Client: The target is the Antitoxin Xre/MbcA/ParS-like toxin-binding domain-containing protein from Pseudomonadota, possibly a single domain of it: MNTTSAVELQTLATLPFESARTEAGDLLGGAKLLKRMPSSRAEVHAAIVHGIPYSALFFLTDRITILSEVDVANVIGISARTLRRQKDEPKKSMPTDLASKTWLFAETLAKAAEVFGGKAEAERWMSEHAMGLDGARPIDLLRTLQGAELVNEFLGRLEYGVYN

The starting nanobody, numbered sequentially, is: DVQLVESGGGLVHPGGSLRLSCAASGRTSIIRAMGWFRQAPGKDREFVAAIILLANLTYYADSVQGRFTISRDNDKNSVYLQMNSLKPEDTAVYYCAAALGVRGARDESYYNYWGRGTQVTVSS

Predicted structure:
Amino acid sequence: MNTTSAVELQTLATLPFESARTEAGDLLGGAKLLKRMPSSRAEVHAAIVHGIPYSALFFLTDRITILSEVDVANVIGISARTLRRQKDEPKKSMPTDLASKTWLFAETLAKAAEVFGGKAEAERWMSEHAMGLDGARPIDLLRTLQGAELVNEFLGRLEYGVYN
Amino acid sequence: DVQLVESGGGLVHPGGSLRLSCAASGRTSIIRAMGWFRQAPGKDREFVAAIILLANLTYYADSVQGRFTISRDNDKNSVYLQMNSLKPEDTAVYYCAAALGVRGARDESYYNYWGRGTQVTVSS
């Protein structure tokens, strides 16, 4: 009899979007740019406080292919002009507010990519008006913490349909 | 408990257009995604297009991208496939399908309900 292994059982019992934190770290350049991958909310908090470099932000933004530069800049709270100027100092740490918004965006993008089957699909969804969000574009909602909560709740409802 | 009925198939010349319709009835509130699949003679059934209803997000097979458009009715009980620039290789039976979840929208194994199919023939 083939019993499901402990590793397989842990995989099957994964919590909603558990992998999104790791995927957000990957979107920000992984361990190379973050020094170590945060695996909990406490570790993300510590990473932000200790300083996440601008090079992690550039890694993310350079790989955005569908969302506009302006829309991304509005979400993370930095002008597109300032973002381009900061490329001269890639090892400098982001202010904690900017790092927090950057992490929230990366994590939301990772969650959407998991739900919709890819980063490109997630970006496209974020840029278009969503019926399930009262016609708002997800990228516009992400400009505030309250809007980000709406987006994340919506992704949860799509993923686990029955719970809604 | 969910029933799907396709219509709009027929014979058309290369370069022509057809619009397929799929009407859902029964317990339609449980449907999260709807899709179109097709099966040509002697071939496996293949993905064509899908829409995640609440997200209004669409997916297309590479072979139909830019030529086919999936859309939905305002009342959310019908989906459509507008097929433009039709080619002989588009000849197939087209099936409407509905899924209770959103993952695997391109994968027929994730679809719970299926219509009977409608024939599309593209021939000179």

Consultant: Every structure and effect here is a computed prediction, with no experiment to confirm it.

Client: What does R103K do? The binder's R103, in CDR3, lies against the target's E114 and E159 and forms salt bridges with both.

Consultant: Computed binding goes down sharply, and the mutant has no reliable placement on the target. Lysine keeps the charge, but probably cannot span both carboxylates as arginine's broad guanidinium group does.

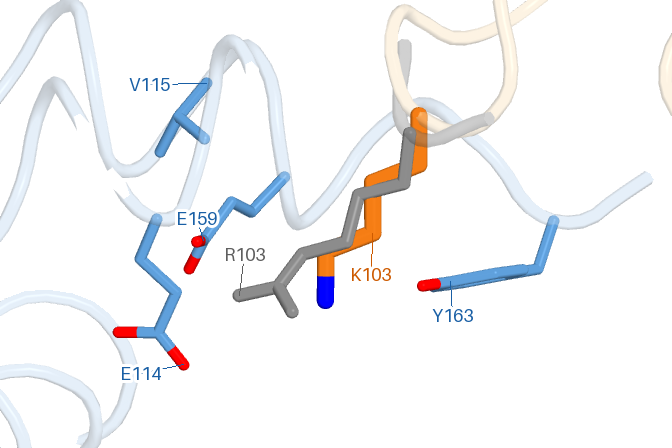
R103K near the target's E114 and E159, with the old side chain gray, the new one orange and target residues blue. Each close-up shows one of several predicted models, with close polar atoms joined by dashes; the discussion ignores those that don't recur across predictions.

Client: And L57I in CDR2, where the leucine rests against the target's F116, R124 and W125?

Consultant: It scores far below the parent sequence, leaving the binding geometry uncertain. Isoleucine is just as hydrophobic, but it branches right beside the backbone, a shape that may fit this patch poorly.

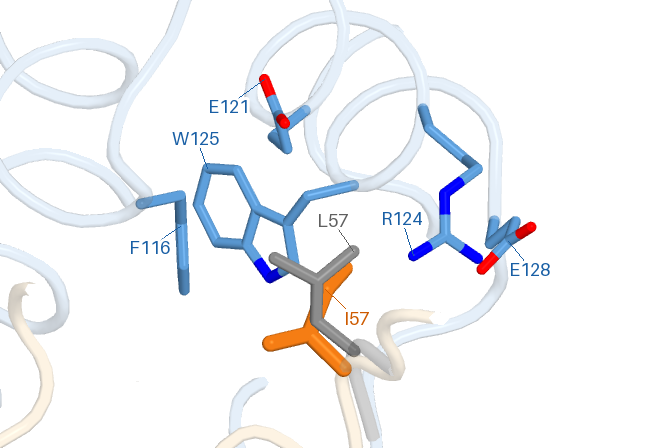
L57I with the target's F116, R124 and W125.

Client: The binder's I52, also in CDR2, contacts the target's F116. How does I52G fare?

Consultant: This mutant is expected to be a much weaker binder, and no dependable pose emerges. Glycine removes the side chain, which likely uncovers part of the F116 ring and loosens the loop.

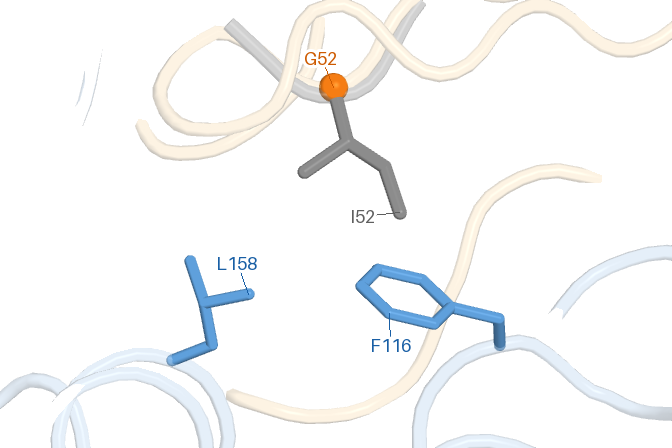
I52G laid onto the earlier design's pose, beside the target's F116 and L158.

Client: In CDR1, R32 touches the target's G161 and hydrogen-bonds to its backbone. What about R32W?

Consultant: The swap is predicted to destabilize the complex severely, with no clear docking arrangement. A rigid, bulky indole is probably a poor substitute for a flexible, charged side chain reaching toward exposed backbone.

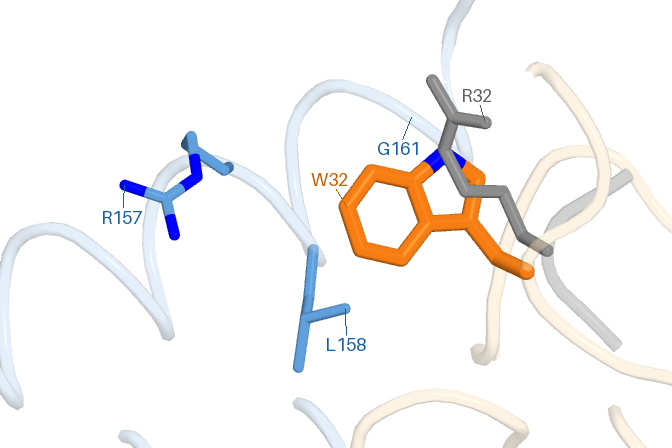
R32W near the target's R157, L158 and G161.

Client: What happens with L53P? That CDR2 leucine only grazes the target's M131.

Consultant: Computed binding goes up, so L53P joins the parent sequence. Proline also just brushes M131, so the contacts don't explain the gain. It might hold the loop in a useful shape by restricting the backbone.

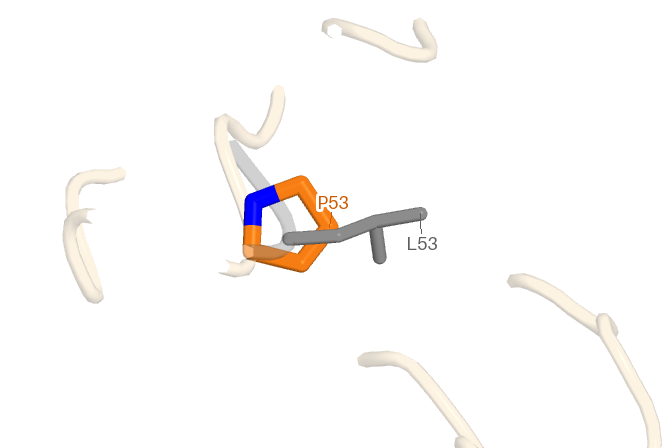
L53P, with no target residue close enough to be drawn.

Client: V102 in CDR3 sits against the target's L158. How does V102F compare?

Consultant: It is expected to reduce affinity greatly, and the binder's position becomes unclear. The target surface here is hydrophobic, but a phenyl ring may need more room than the valine's spot offers.

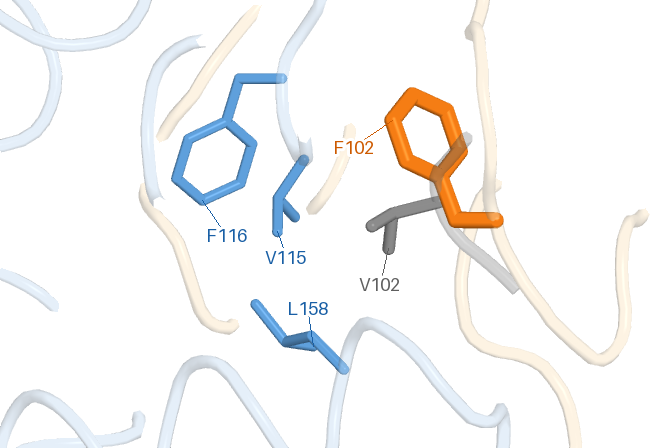
V102F laid onto the earlier design's pose, near the target's V115, F116 and L158.

Client: In the current parent sequence, the binder's R32 simply leans on the target's G161. What does R32K give?

Consultant: It scores about level with the parent sequence and is not kept. Lysine hydrogen-bonds to the G161 backbone and lies along the target's Y163. Either long, positively charged side chain seems to serve, unlike tryptophan.

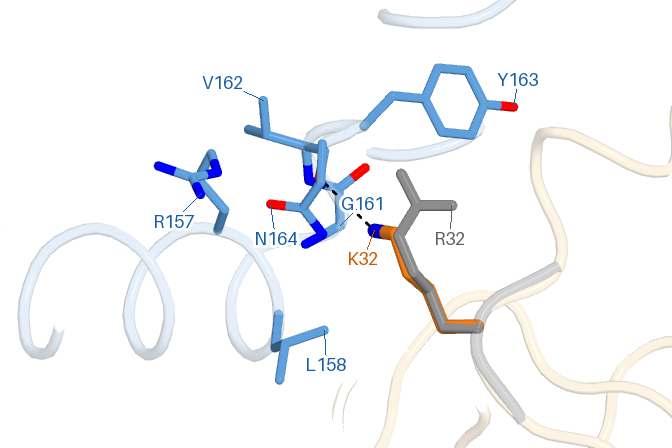
R32K near the target's G161 and Y163, with the old binder laid onto the new pose.

Client: What about L57V, replacing the leucine that meets the target's F116, R124 and W125?

Consultant: Computed binding goes down. Valine still reaches F116 and W125, but not R124. The binder's T58 also loses its backbone hydrogen bond to R124, and its Y59 loses contact with the target's E121. The shorter, branched side chain probably unsettles this stretch of CDR2.

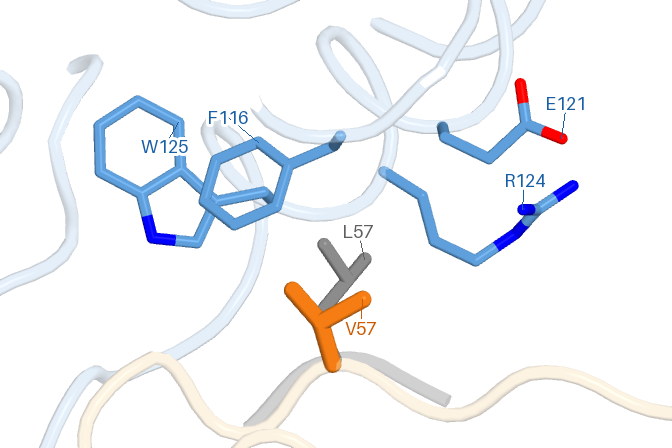
L57V among the target's F116, E121, R124 and W125.

Client: And L57I with P53 now in place, the leucine having those same partners?

Consultant: That mutant scores far below the parent sequence. Like valine, isoleucine keeps F116 and W125 but gives up R124, along with the hydrogen bond from the binder's T58. The binder's R103 also packs less closely with the target's E114. Branching beside the backbone looks like the shared problem, though why isoleucine costs more is unclear.

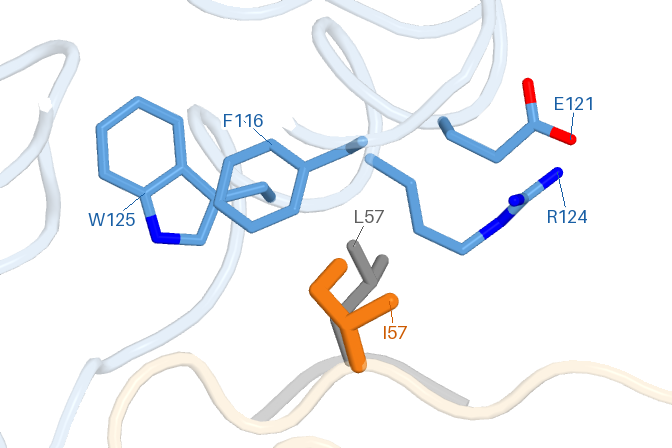
L57I beside the target's F116, E121, R124 and W125.

Client: L54 in CDR2 touches the target's M131, G132 and F154, and makes backbone-to-backbone hydrogen bonds with M131 and G132. What does L54N do?

Consultant: A much weaker binder is expected, with no trustworthy pose. Asparagine could in principle keep the backbone bonds, so the likelier cause is putting a polar amide against the nonpolar methionine and phenylalanine.

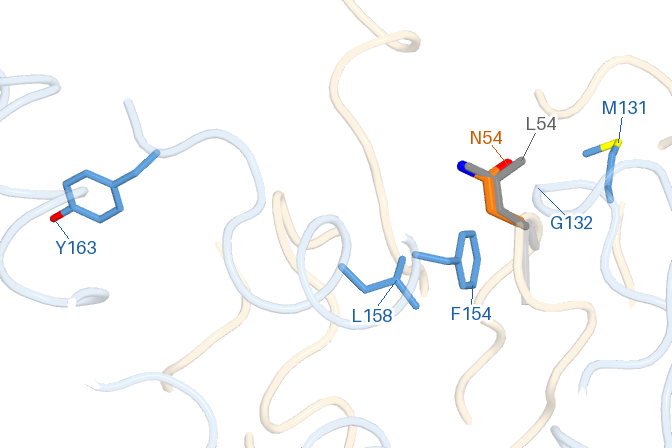
L54N near the target's M131, G132 and F154.

Client: How about R103W, at the arginine paired with the target's E114 and E159?

Consultant: It is predicted to destabilize the complex greatly, and the docking is unresolved. Tryptophan cannot form salt bridges. Taken with the lysine result, this suggests the acidic pair needs both arginine's charge and its shape.

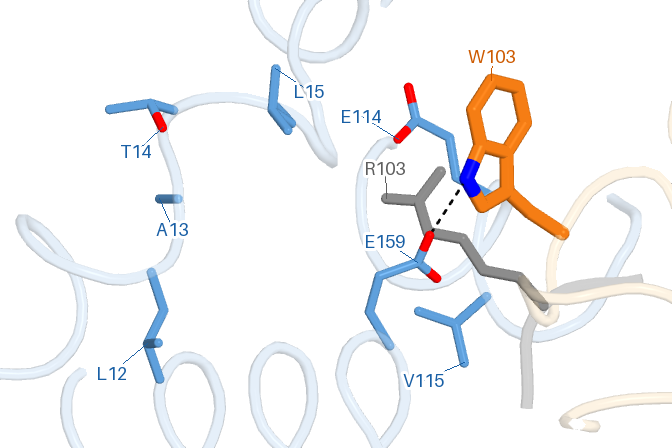
R103W near the target's E114, V115 and E159.

Client: What does L57F do to the leucine site against the target's F116, R124 and W125?

Consultant: This swap is expected to enhance affinity, and it is carried forward. Phenylalanine keeps those partners and adds the target's E121, while the binder's A55 gains contact with the target's L158. The binder's L54 lets go of G132 and of its backbone bond to M131. A flat ring, unbranched beside the backbone, probably covers this aromatic patch well enough to outweigh those losses.

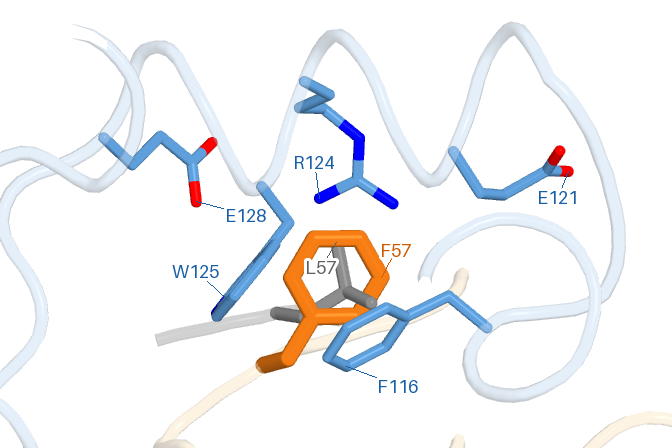
L57F with the target's F116, E121, R124 and W125.

Client: A55 in CDR2 now nestles against the target's F116, F154 and L158. What about A55M?

Consultant: Computed binding goes down steeply, and the mutant finds no convincing placement. Methionine suits nonpolar surroundings, but alanine's methyl group probably fills the available space already.

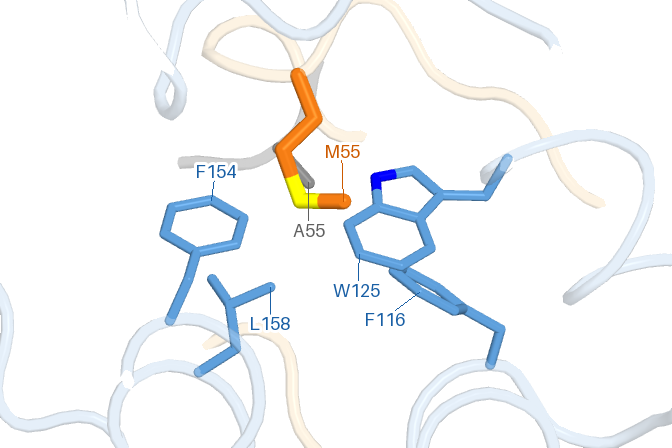
A55M among the target's F116, W125, F154 and L158.

Client: How does R32K/Y110K fare? The binder's R32 now only skims the target's G161 and V162, and Y110 in CDR3 has no consistent target contact.

Consultant: The mutant scores above the parent sequence, and both swaps are kept. K32 hydrogen-bonds to the target backbone at E159 and G161 and lies against Y163, while K110 has no lasting contact. The binder's S29 gains a backbone-to-backbone hydrogen bond with Y163, which its L54 now touches too. A closer hold on the target's C-terminal tail may explain the gain. Neither swap can take the credit, though: R32K alone was neutral in an earlier parent sequence, and Y110K has no separate test.

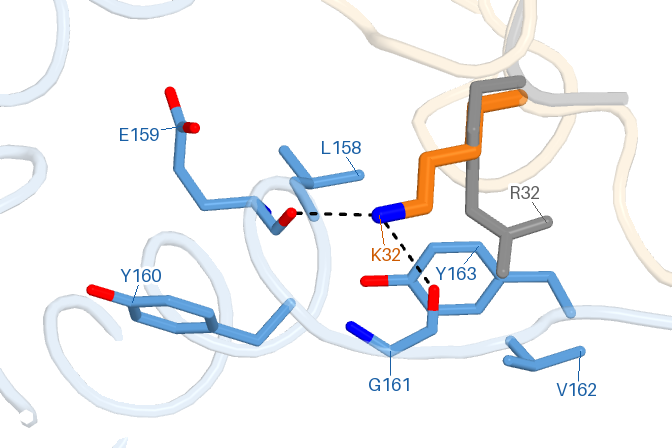
R32K near the target's E159, G161, V162 and Y163.

Client: Y59 in CDR2 rests on the target's F116 and hydrogen-bonds to its backbone. What does Y59L give?

Consultant: It is expected to reduce affinity substantially. Leucine makes only glancing contact with the target's F116, E121 and R124, and the binder's R103 loses a hydrogen bond to the target's P16 backbone. Tyrosine likely matters for both its ring and its hydroxyl, and leucine has neither.

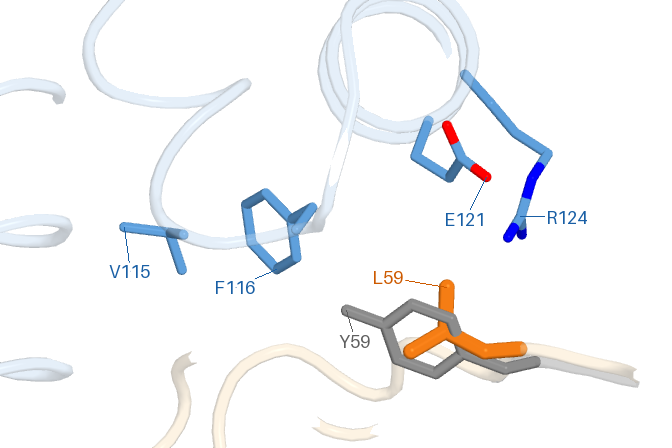
Y59L near the target's F116, E121 and R124.

Client: And F57I, where the binder's ring meets the target's F116, E121, R124 and W125?

Consultant: Computed binding goes down by a wide margin. Isoleucine keeps the other partners but again misses R124. The binder's L54 regains its backbone bonds to M131 and G132, and its N56 bonds to the target's H129 backbone. However, L54 leaves L158, and the binder loses the hydrogen bonds from S29 to Y163 and from K32 to E159. The binder seems to shift, and the added bonds do not compensate.

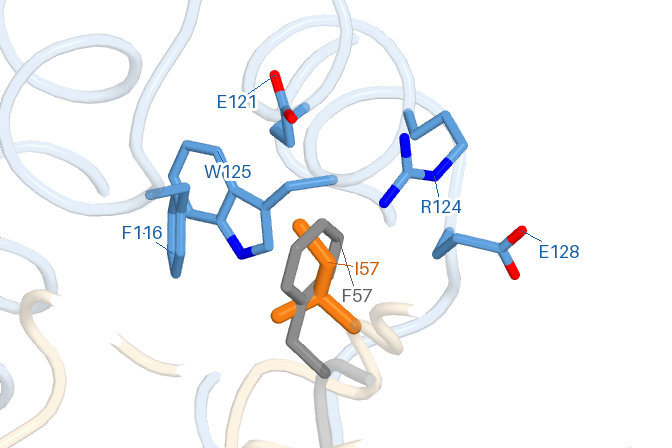
F57I with the target's F116, E121, R124 and W125.

Client: The binder's V102 now contacts the target's V115 and L158. What about V102P?

Consultant: Computed binding is essentially unchanged, so valine stays. Proline keeps both contacts and adds the target's E159. The binder's P53 reaches the target's Y163, while its R103 loses the bond to the P16 backbone. Compact, nonpolar side chains appear to fit here where phenylalanine does not.

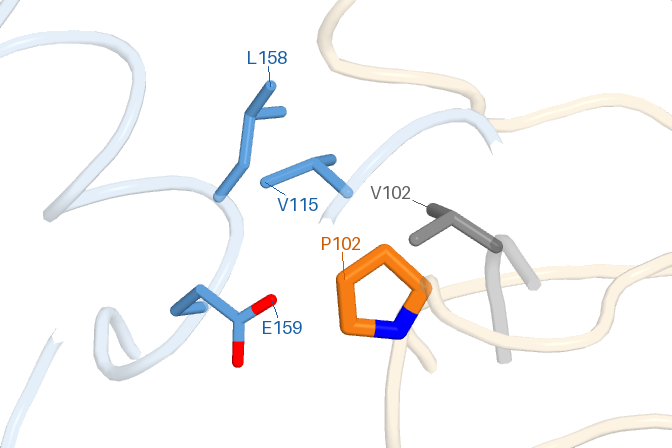
V102P beside the target's V115, L158 and E159.

Client: What does A55F do, at the alanine enclosed by the target's F116, F154 and L158?

Consultant: It scores far below the parent sequence, without a well-defined complex. Aromatic neighbors might seem to invite another ring, but as with methionine, there is probably no room.

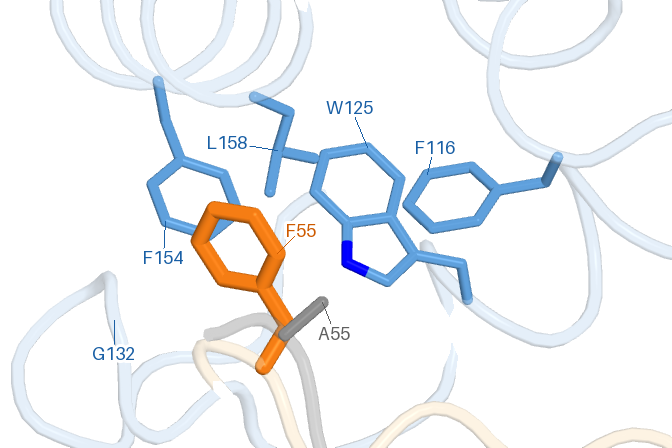
A55F laid onto the earlier design's pose, among the target's F116, W125, F154 and L158.

Client: Which design comes out best overall?

Consultant: The one carrying R32K/L53P/L57F/Y110K. It is expected to be a much stronger binder than the starting nanobody, and its interface is predicted with confidence. Its sequence is: DVQLVESGGGLVHPGGSLRLSCAASGRTSIIKAMGWFRQAPGKDREFVAAIIPLANFTYYADSVQGRFTISRDNDKNSVYLQMNSLKPEDTAVYYCAAALGVRGARDESKYNYWGRGTQVTVSS

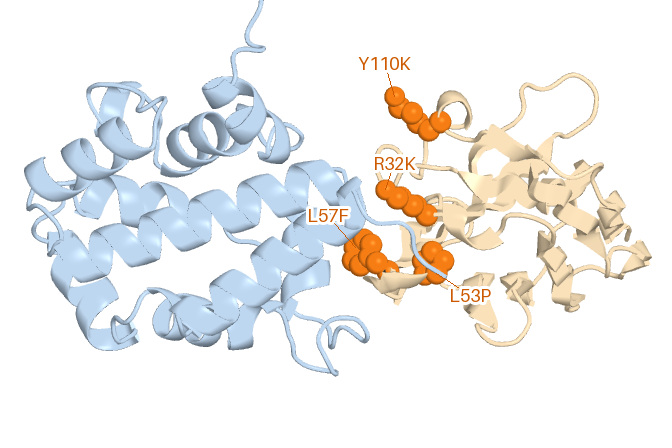
The whole final complex, with the target pale blue, the binder pale orange and side chains that differ from the start as orange spheres.

Client: So what does this target want from a binder?

Consultant: The predictions favor a closely fitted, hydrophobic CDR2 over the target's F116, W125, F154 and L158. On the binder, that means I52 and L54 for nonpolar cover, a small alanine at 55, phenylalanine ahead of leucine at 57, and tyrosine at 59 for packing and hydrogen bonding. Proline is favored at 53, perhaps for loop shape.

In CDR3, they favor a compact valine or proline at 102 and arginine at 103, bridging the target's E114 and E159. The binder's R106 pairs with the target's E121, and its T58 backbone bonds to R124, though neither position is varied here. In CDR1, lysine or arginine at 32 suits the exposed backbone around the target's G161. The best design pairs that lysine with K110, whose role is unresolved.

The predictions argue against bulky rings at binder positions 32, 55 and 102, methionine at 55, and valine or isoleucine at 57. They also disfavor glycine at 52, asparagine at 54, leucine at 59, and replacing R103, even with a lysine that keeps its charge.